# Interface variants of a minibinder against Paenibacillus adenylate kinase

The binder covers a surface of Paenibacillus adenylate kinase formed by helices, loops and short stretches of strand, where hydrophobic side chains lie among charged and polar ones. It is a 63-residue minibinder with three helices and a long loop between the second and third.

Target sequence: MRKIIFVGGIHGVGKTYLCKEICKEIDLPHFSASQLIRKQKEEEMSALKNVTDVKANQAALIMAINNLMIDTPSLLLDGHFCILNREGEIEGVPTETFERMEVACFLVITDEPEKIRARLKARDNIEYSIEMLDNFQSEEISYAKQLSKISKVPLLIHKSRDDRKNLYNFINDNIYI

Starting binder sequence: MTSEERLEEAIRESRTEEEARRAFRALWEEAASNPDVGSFIWAPGDLSYEEMLELFLEDWRAQ

This is the structural model for those sequences.
């Protein structure tokens, strides 16, 4: 069974950049959960719905992971621990989803909300709410901690742009068991 | 109204690509500051505004 390192963090935290740096340092394939879901559901009627209907897409994610043709025993999978539901409330991705993936360790990438907002403004040319970003990140961290405790899966919280030595040691310690 | 229903309505009601682009921009800006409408921009994955817009326009063109 493949060992999945699940990387969370809200939009704009620098997750994509950090995942690429991890893959340079540690020889791991990297996948995005949203891209895997989209590819798995490519023939749906709505291209937009294929990426926005997160709850309906959890089974598609598990299928996509099982269908991956990789030659390494481990992979880096980036995604989110929490989503906004249809009511606009912050909700954790069901613990069953992470259990079915057999996640070896969790990693949460964080940053200061002002830096996150600046990156999203540069990317999207849209002013995001600092309060909303801070709240969503706080819920992401809190849920990851709860999930780690319940599932007994190790967790590291890593601030974007911090020294990565501890991060690389953490990953290596959890993929060579 | 769900964020999905709002997106579907914007697709249905936009008669030109310019109208579709404006409608999507308005929804995205609202969602960026209001969690009640925000599920489509907070979905898993790190799709940018432009990437999401292209998916929206793809659906608009297909109707």
């Amino acid at each position: 069974m493949r060992k999945i390192i699940f990387v969370g963090g809200i939009h704009g935290v620098g997750k994509t950049y950090l995942c690429k740096e991890i893959c340079k340092e540690i020889d791991l394939p990297h996948f995005s959960a949203s891209q895997l879901i989209r590819k798995q559901k490519e023939e749906e009627m709505s291209a937009l719905k294929n990426v926005t209907d997160v709850k309906a897409n959890q089974a598609a994610l598990i299928m996509a992971i099982n269908n991956l043709m990789i030659d390494t025993p481990s992979l880096l999978l980036d995604g989110h621990f929490c989503i906004l539901n249809r009511e606009g409330e912050i909700e954790g991705v069901p613990t069953e989803t992470f259990e079915r993936m057999e996640v070896a360790c969790f990693l949460v990438i964080t940053d200061e909300p002002e830096k996150i907002r600046a990156r999203l403004k540069a990317r999207d040319n849209i002013e995001y709410s600092i309060e909303m970003l801070d709240n969503f990140q706080s819920e992401e961290i809190s849920y990851a901690k709860q999930l780690s405790k319940i599932s007994k899966v190790p967790l590291l919280i890593h601030k974007s742009r911090d020294d990565r030595k501890n991060l690389y040691n953490f990953i290596n310690d959890n993929i060579y068991i | 109204m769900t964020s999905e229903e709002r997106l579907e309505e914007a697709i249905r009601e936009s008669r030109t690509e310019e109208e579709a682009r404006r409608a999507f921009r308005a929804l995205w800006e609202e969602a960026a500051s209001n969690p009640d409408v925000g599920s489509f921009i907070w979905a898993p994955g790190d799709l940018s505004y432009e990437e999401m817009l292209e998916l929206f326009l793809e659906d608009w063109r297909a109707q």

All structures and binding effects described here are computed, not measured. Each step makes one swap in the running best, initially the starting binder, and a swap is carried forward only if predicted binding improves.

## Helix 3 and the N-terminus

L55F enlarges a helix 3 leucine that rests against target Ala47, Leu48 and Val51. The swap weakens predicted binding. The variant cannot be placed reliably, so its contacts offer no explanation, although the ring may be too bulky for this patch.

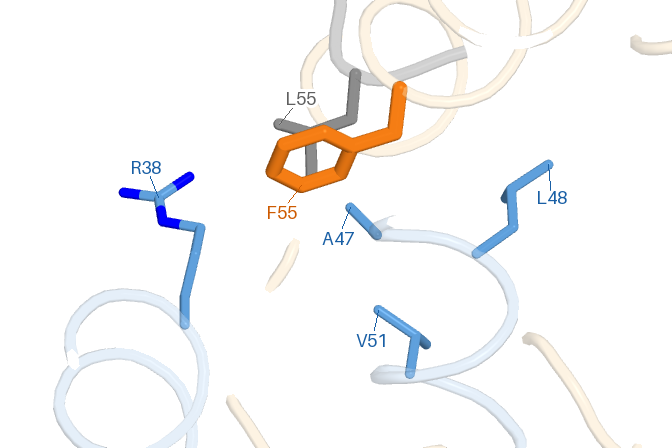
L55F beside target Arg38, Ala47, Leu48 and Val51, with the old side chain gray, the new one orange and target residues blue. Only one of the repeated predictions is pictured each time, with dashes for its possible hydrogen bonds; the description keeps to bonds found in a majority of the models.

T2W replaces a threonine near the binder's N-terminus that lies against target Arg86. It likely leaves complex formation about the same in the model, and the starting binder remains the running best. The modelled pose is uncertain, so no contacts can be assigned to the tryptophan.

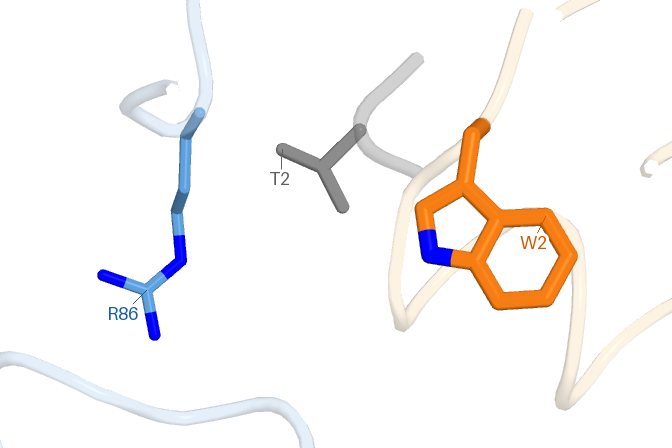
T2W near target Arg86, with the variant superimposed on the earlier pose.

## The long loop

The binder is altered by P44F, at a loop proline touching target Val54 and Ile83. Its predicted grip stays much as it was, and the swap is not kept. The phenylalanine only grazes target His80, suggesting that its added hydrophobic surface finds little use.

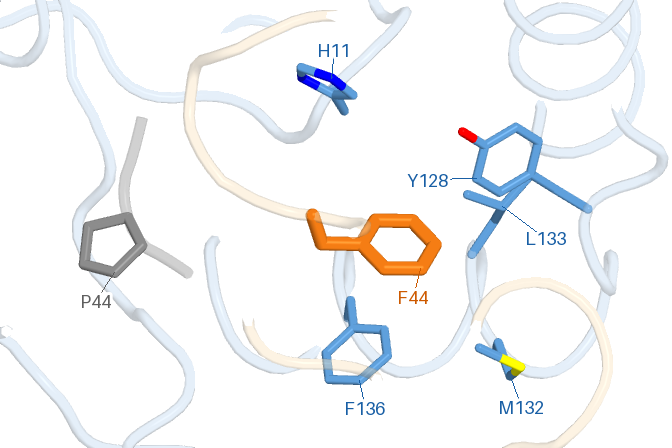
P44F with target His11, Tyr128, Met132, Leu133 and Phe136, the old binder superimposed on the new pose.

D36R reverses the charge of a loop residue at the fringe of target Glu87 and Gly88. With this swap, the modelled complex seems more tightly bound, and the variant becomes the running best. The arginine's contact is equally faint, but attraction to Glu87 plausibly replaces repulsion, since charges act without touching. Backbone hydrogen bonds to the target also shift from binder Gly45 to Trp42 and Asp46, and Asp46 moves away from the like charge of target Asp78.

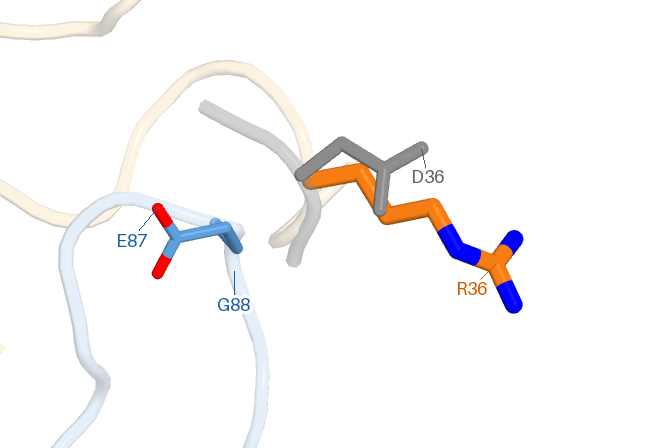
D36R beside target Glu87 and Gly88.

P35D puts a carboxylate where a loop proline leans on target Met132. If the binder takes on this swap, its engagement is expected to be impaired. The aspartate finds no lasting partner, and binder Trp42 loses contact with target Tyr128. A charged, more flexible residue probably suits this nonpolar spot poorly.

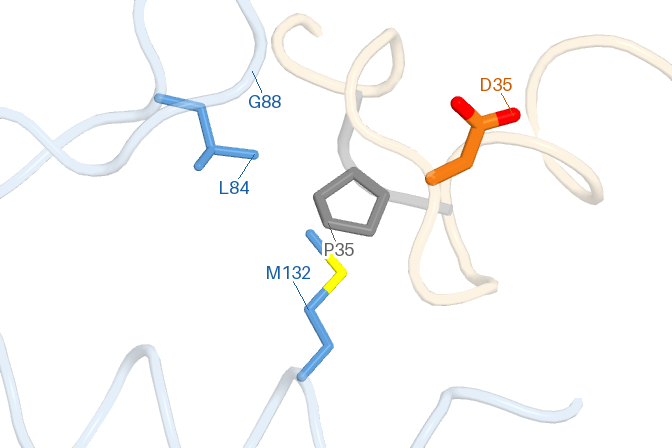
P35D beside target Leu84, Gly88 and Met132.

G45H adds a side chain to a loop glycine that only brushes target Ser34 and His80. Here predicted binding improves, and G45H joins D36R in the running best. The histidine's backbone hydrogen-bonds to target His11, while binder Trp42 gives up its own bond to that residue. The side chain may help seat the loop, though this exchange alone does not explain the gain.

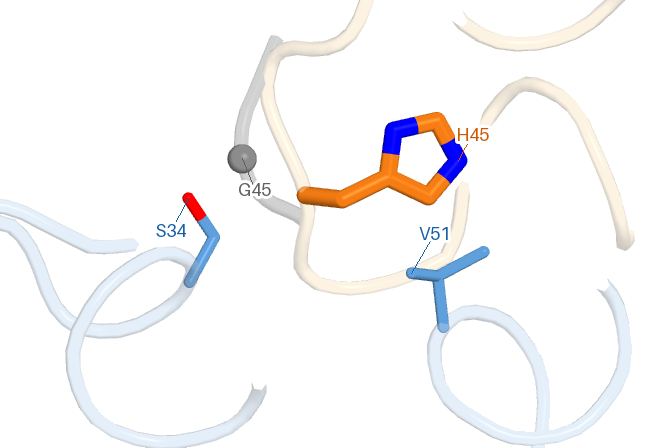
G45H beside target Ser34 and Val51.

P44G removes the ring of the adjacent binder proline, which now rests on target Ile83. The swap greatly improves predicted binding, making D36R+P44G+G45H the running best. The glycine hardly reaches target His80 and Ile83, but binder Ala43 now meets target Thr52 and binder Leu47 meets target Arg38, at the cost of Ala43's backbone bond to target His11. Since phenylalanine brought no gain in the starting binder, the benefit may come from backbone shapes open to glycine alone.

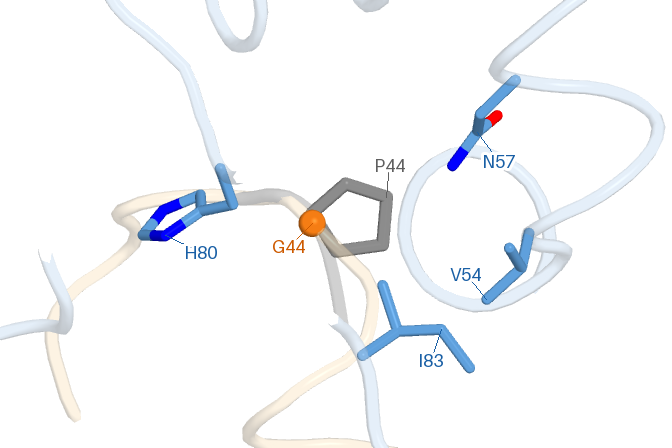
P44G beside target Val54, Asn57, His80 and Ile83.

## The loop and its flanking helices

Y49Q replaces a helix 3 tyrosine that lies against target Asp124 and bonds to it through the binder backbone. In the model, the swap likely disfavors complex formation. Glutamine keeps these contacts and adds a hydrogen bond to the Asp124 backbone, yet binder Arg25 and Ala32 lose their bonds to the target, and binder Pro35 leaves target Met132. The aromatic ring may help hold the neighboring interface in register.

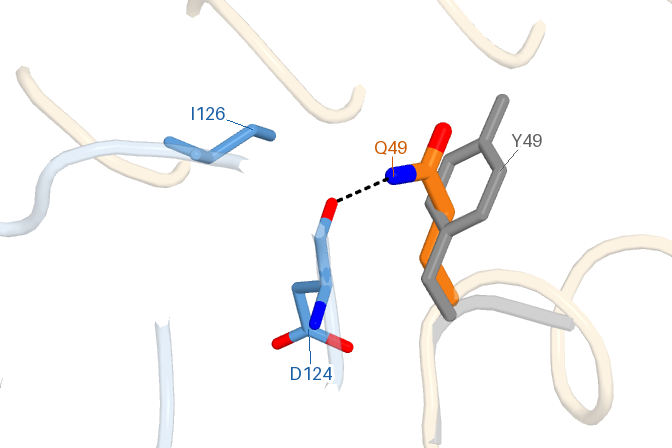
Y49Q beside target Asp124 and Ile126.

S39A removes the hydroxyl of a loop serine in contact with target Leu84. If the binder adopts it, predicted engagement is roughly preserved, so the serine stays. Alanine makes the same contact, which suggests that the hydroxyl contributes little.

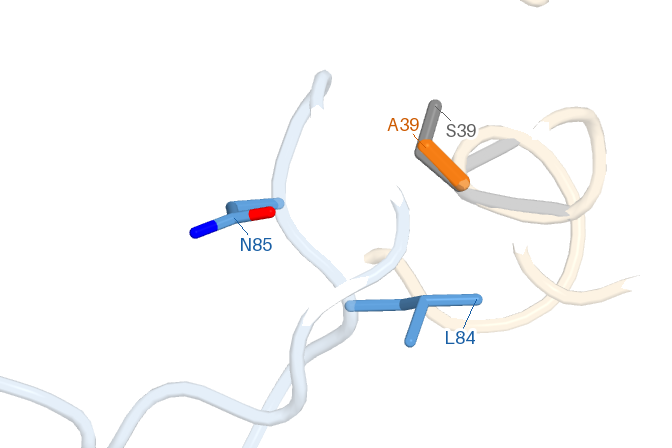
S39A beside target Leu84 and Asn85.

R25N shortens a helix 2 arginine that hydrogen-bonds to the backbone of target Asn125. With R25N, the modelled complex seems far more loosely bound. Asparagine makes no persistent contact, and the bonds from binder Trp28 and Ala32 to target Tyr128 and Ser129 also disappear. It is probably too short to tether the helix to this target loop.

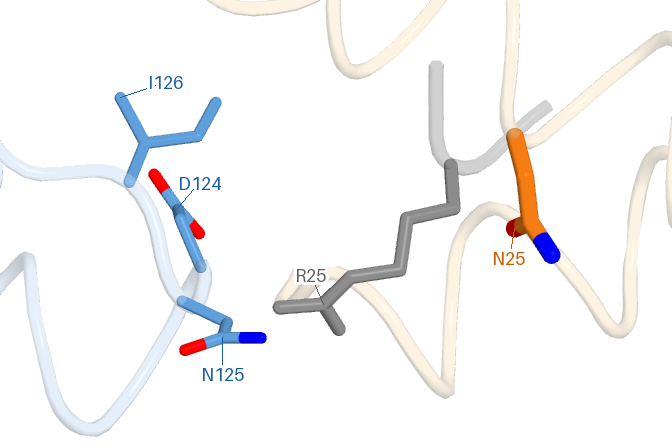
R25N beside target Asp124, Asn125 and Ile126.

H45Y enlarges the loop histidine, which now touches target Val51 and bonds through its backbone to target His11 and His80. If the binder takes on this swap, its engagement is expected to be severely impaired. Tyrosine spreads across target Ser34, Ile37, Arg38 and Val51 and keeps the His11 bond, but loses the one to His80. Binder Ala43 also leaves target Thr52, so the larger ring may gain its contacts by displacing the loop.

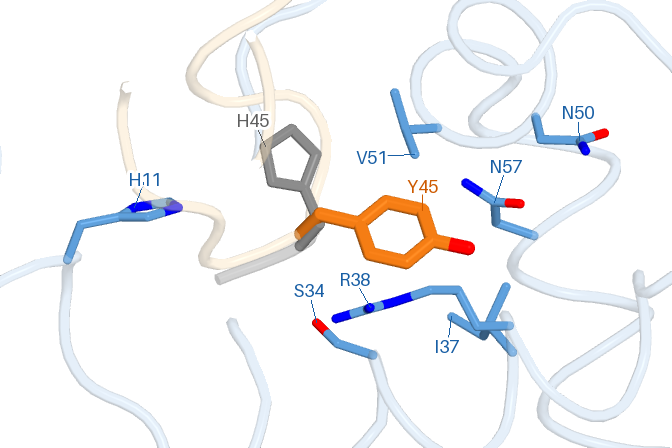
H45Y among target His11, Ser34, Ile37, Arg38 and Val51.

A32E places a charge on helix 2, where alanine sits against target Tyr128 and shares a backbone hydrogen bond with target Ser129. In this case predicted binding suffers greatly. Glutamate touches target Ile126 and Tyr128, but the backbone bond is lost, and binder Pro35 parts from target Leu84 and Met132. A small side chain probably lets the two backbones approach closely.

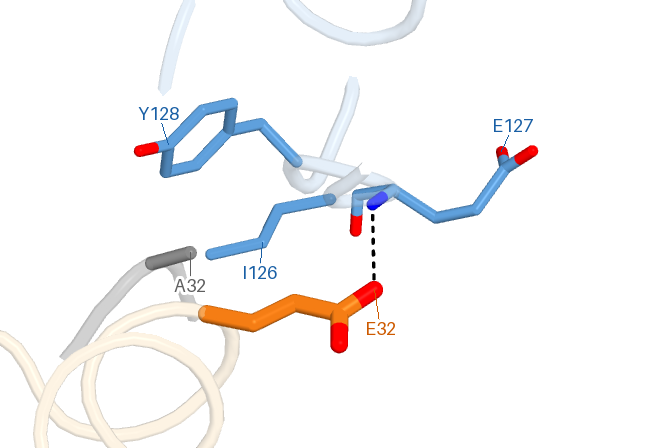
A32E beside target Ile126, Glu127 and Tyr128.

## Helix 1

L7H exchanges a helix 1 leucine lying against target Leu48 for a polar ring. The swap is predicted to weaken binding. Histidine keeps the same partner, so the likely cost is a poorer chemical match to an aliphatic side chain.

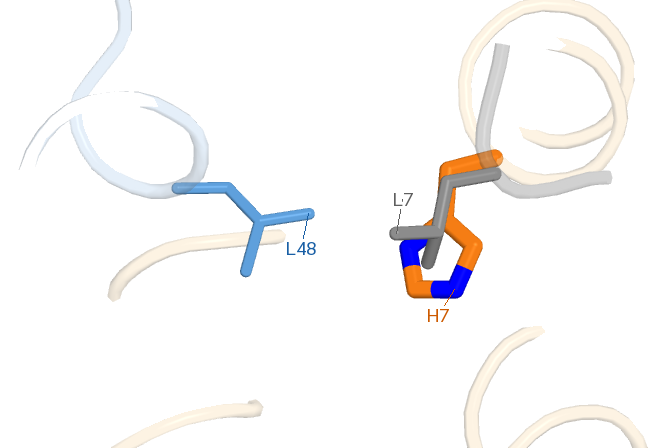
L7H beside target Leu48.

E4W replaces a helix 1 glutamate that forms salt bridges with target Lys49 and Arg86. The swap is expected to strongly disfavor complex formation. Tryptophan lies across target Lys49, Thr52 and Arg86, but the salt bridges are gone and binder Leu7 separates from target Leu48. Aromatic packing seems a poor substitute for charge pairing on this basic patch.

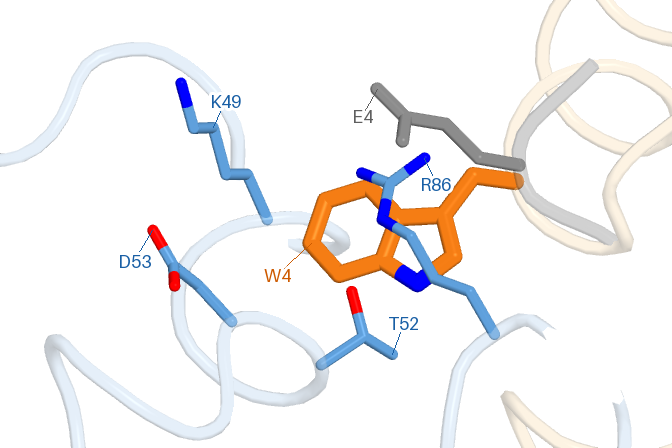
E4W beside target Lys49, Thr52, Asp53 and Arg86.

## Helix 2 and the adjoining loop

The binder is altered by H45G, which removes the side chain touching target Val51 from a residue whose backbone bonds to target His11 and His80. Its predicted grip is thereby much loosened. Glycine retains only the His11 bond. With both glycine and tyrosine faring worse, histidine appears to be of a size that supports the loop without crowding it.

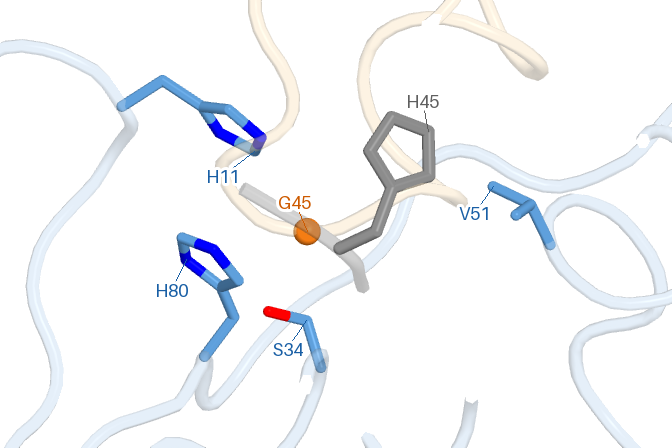
H45G beside target His11, Ser34, Val51 and His80.

R25F puts an aromatic ring in place of the helix 2 arginine bonded to the backbone of target Asn125. With this swap, the computed complex seems more loosely bound. Phenylalanine cannot donate that hydrogen bond, but it does rest on target Ile126, which may explain why it costs less than asparagine.

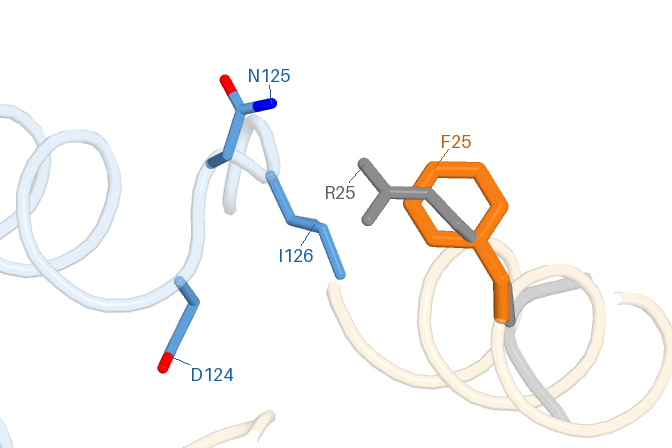
R25F beside target Asp124, Asn125 and Ile126.

R36Y removes the charge of the loop arginine that skims target Arg86, Glu87 and Gly88. If the binder takes on R36Y, its predicted engagement is impaired. Tyrosine settles against target Glu87, while binder Glu4 loses its salt bridge to target Arg86, and binder Ala43 and Leu47 leave target Thr52 and Arg38. Arginine thus outranks both an acidic and a neutral residue, consistent with a benefit from positive charge.

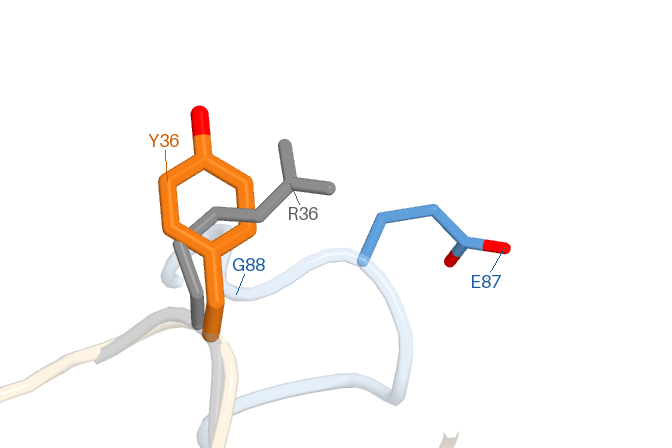
R36Y beside target Glu87 and Gly88.

## The whole interface

The best design overall is D36R+P44G+G45H. It is predicted to bind far better than the starting binder, and its interface is modelled with confidence.

Final binder sequence: MTSEERLEEAIRESRTEEEARRAFRALWEEAASNPRVGSFIWAGHDLSYEEMLELFLEDWRAQ

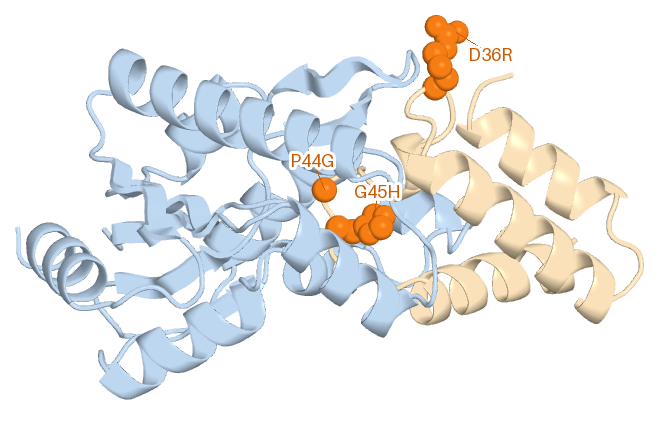
The final complex, with the target pale blue, the binder pale orange and side chains that differ from the start as orange spheres.

In the binder's long loop, the predictions favor proline at 35, a positive charge at 36 near target Glu87, flexible glycine at 44 and histidine at 45. Serine and alanine serve about equally at 39. Binder Trp42, never varied, nestles among target His11, Leu84, Tyr128, Met132, Leu133 and Phe136.

On the binder's helices, they favor an acidic residue at 4 facing target Lys49 and Arg86, leucines at 7 and 55 around target Leu48, a long hydrogen-bond donor at 25, a small residue at 32 and tyrosine at 49. Binder Trp28 and Asp59 supply further modelled hydrogen bonds, though no swap tests them.

The predictions disfavor acidic side chains at binder positions 32, 35 and 36, a polar ring at 7, and the aromatic replacements tried at 4, 25, 36, 45 and 55. Several of these add local contacts while disturbing others, so the favored side chain tends to be one that also preserves the hydrogen bonds and salt bridges around it.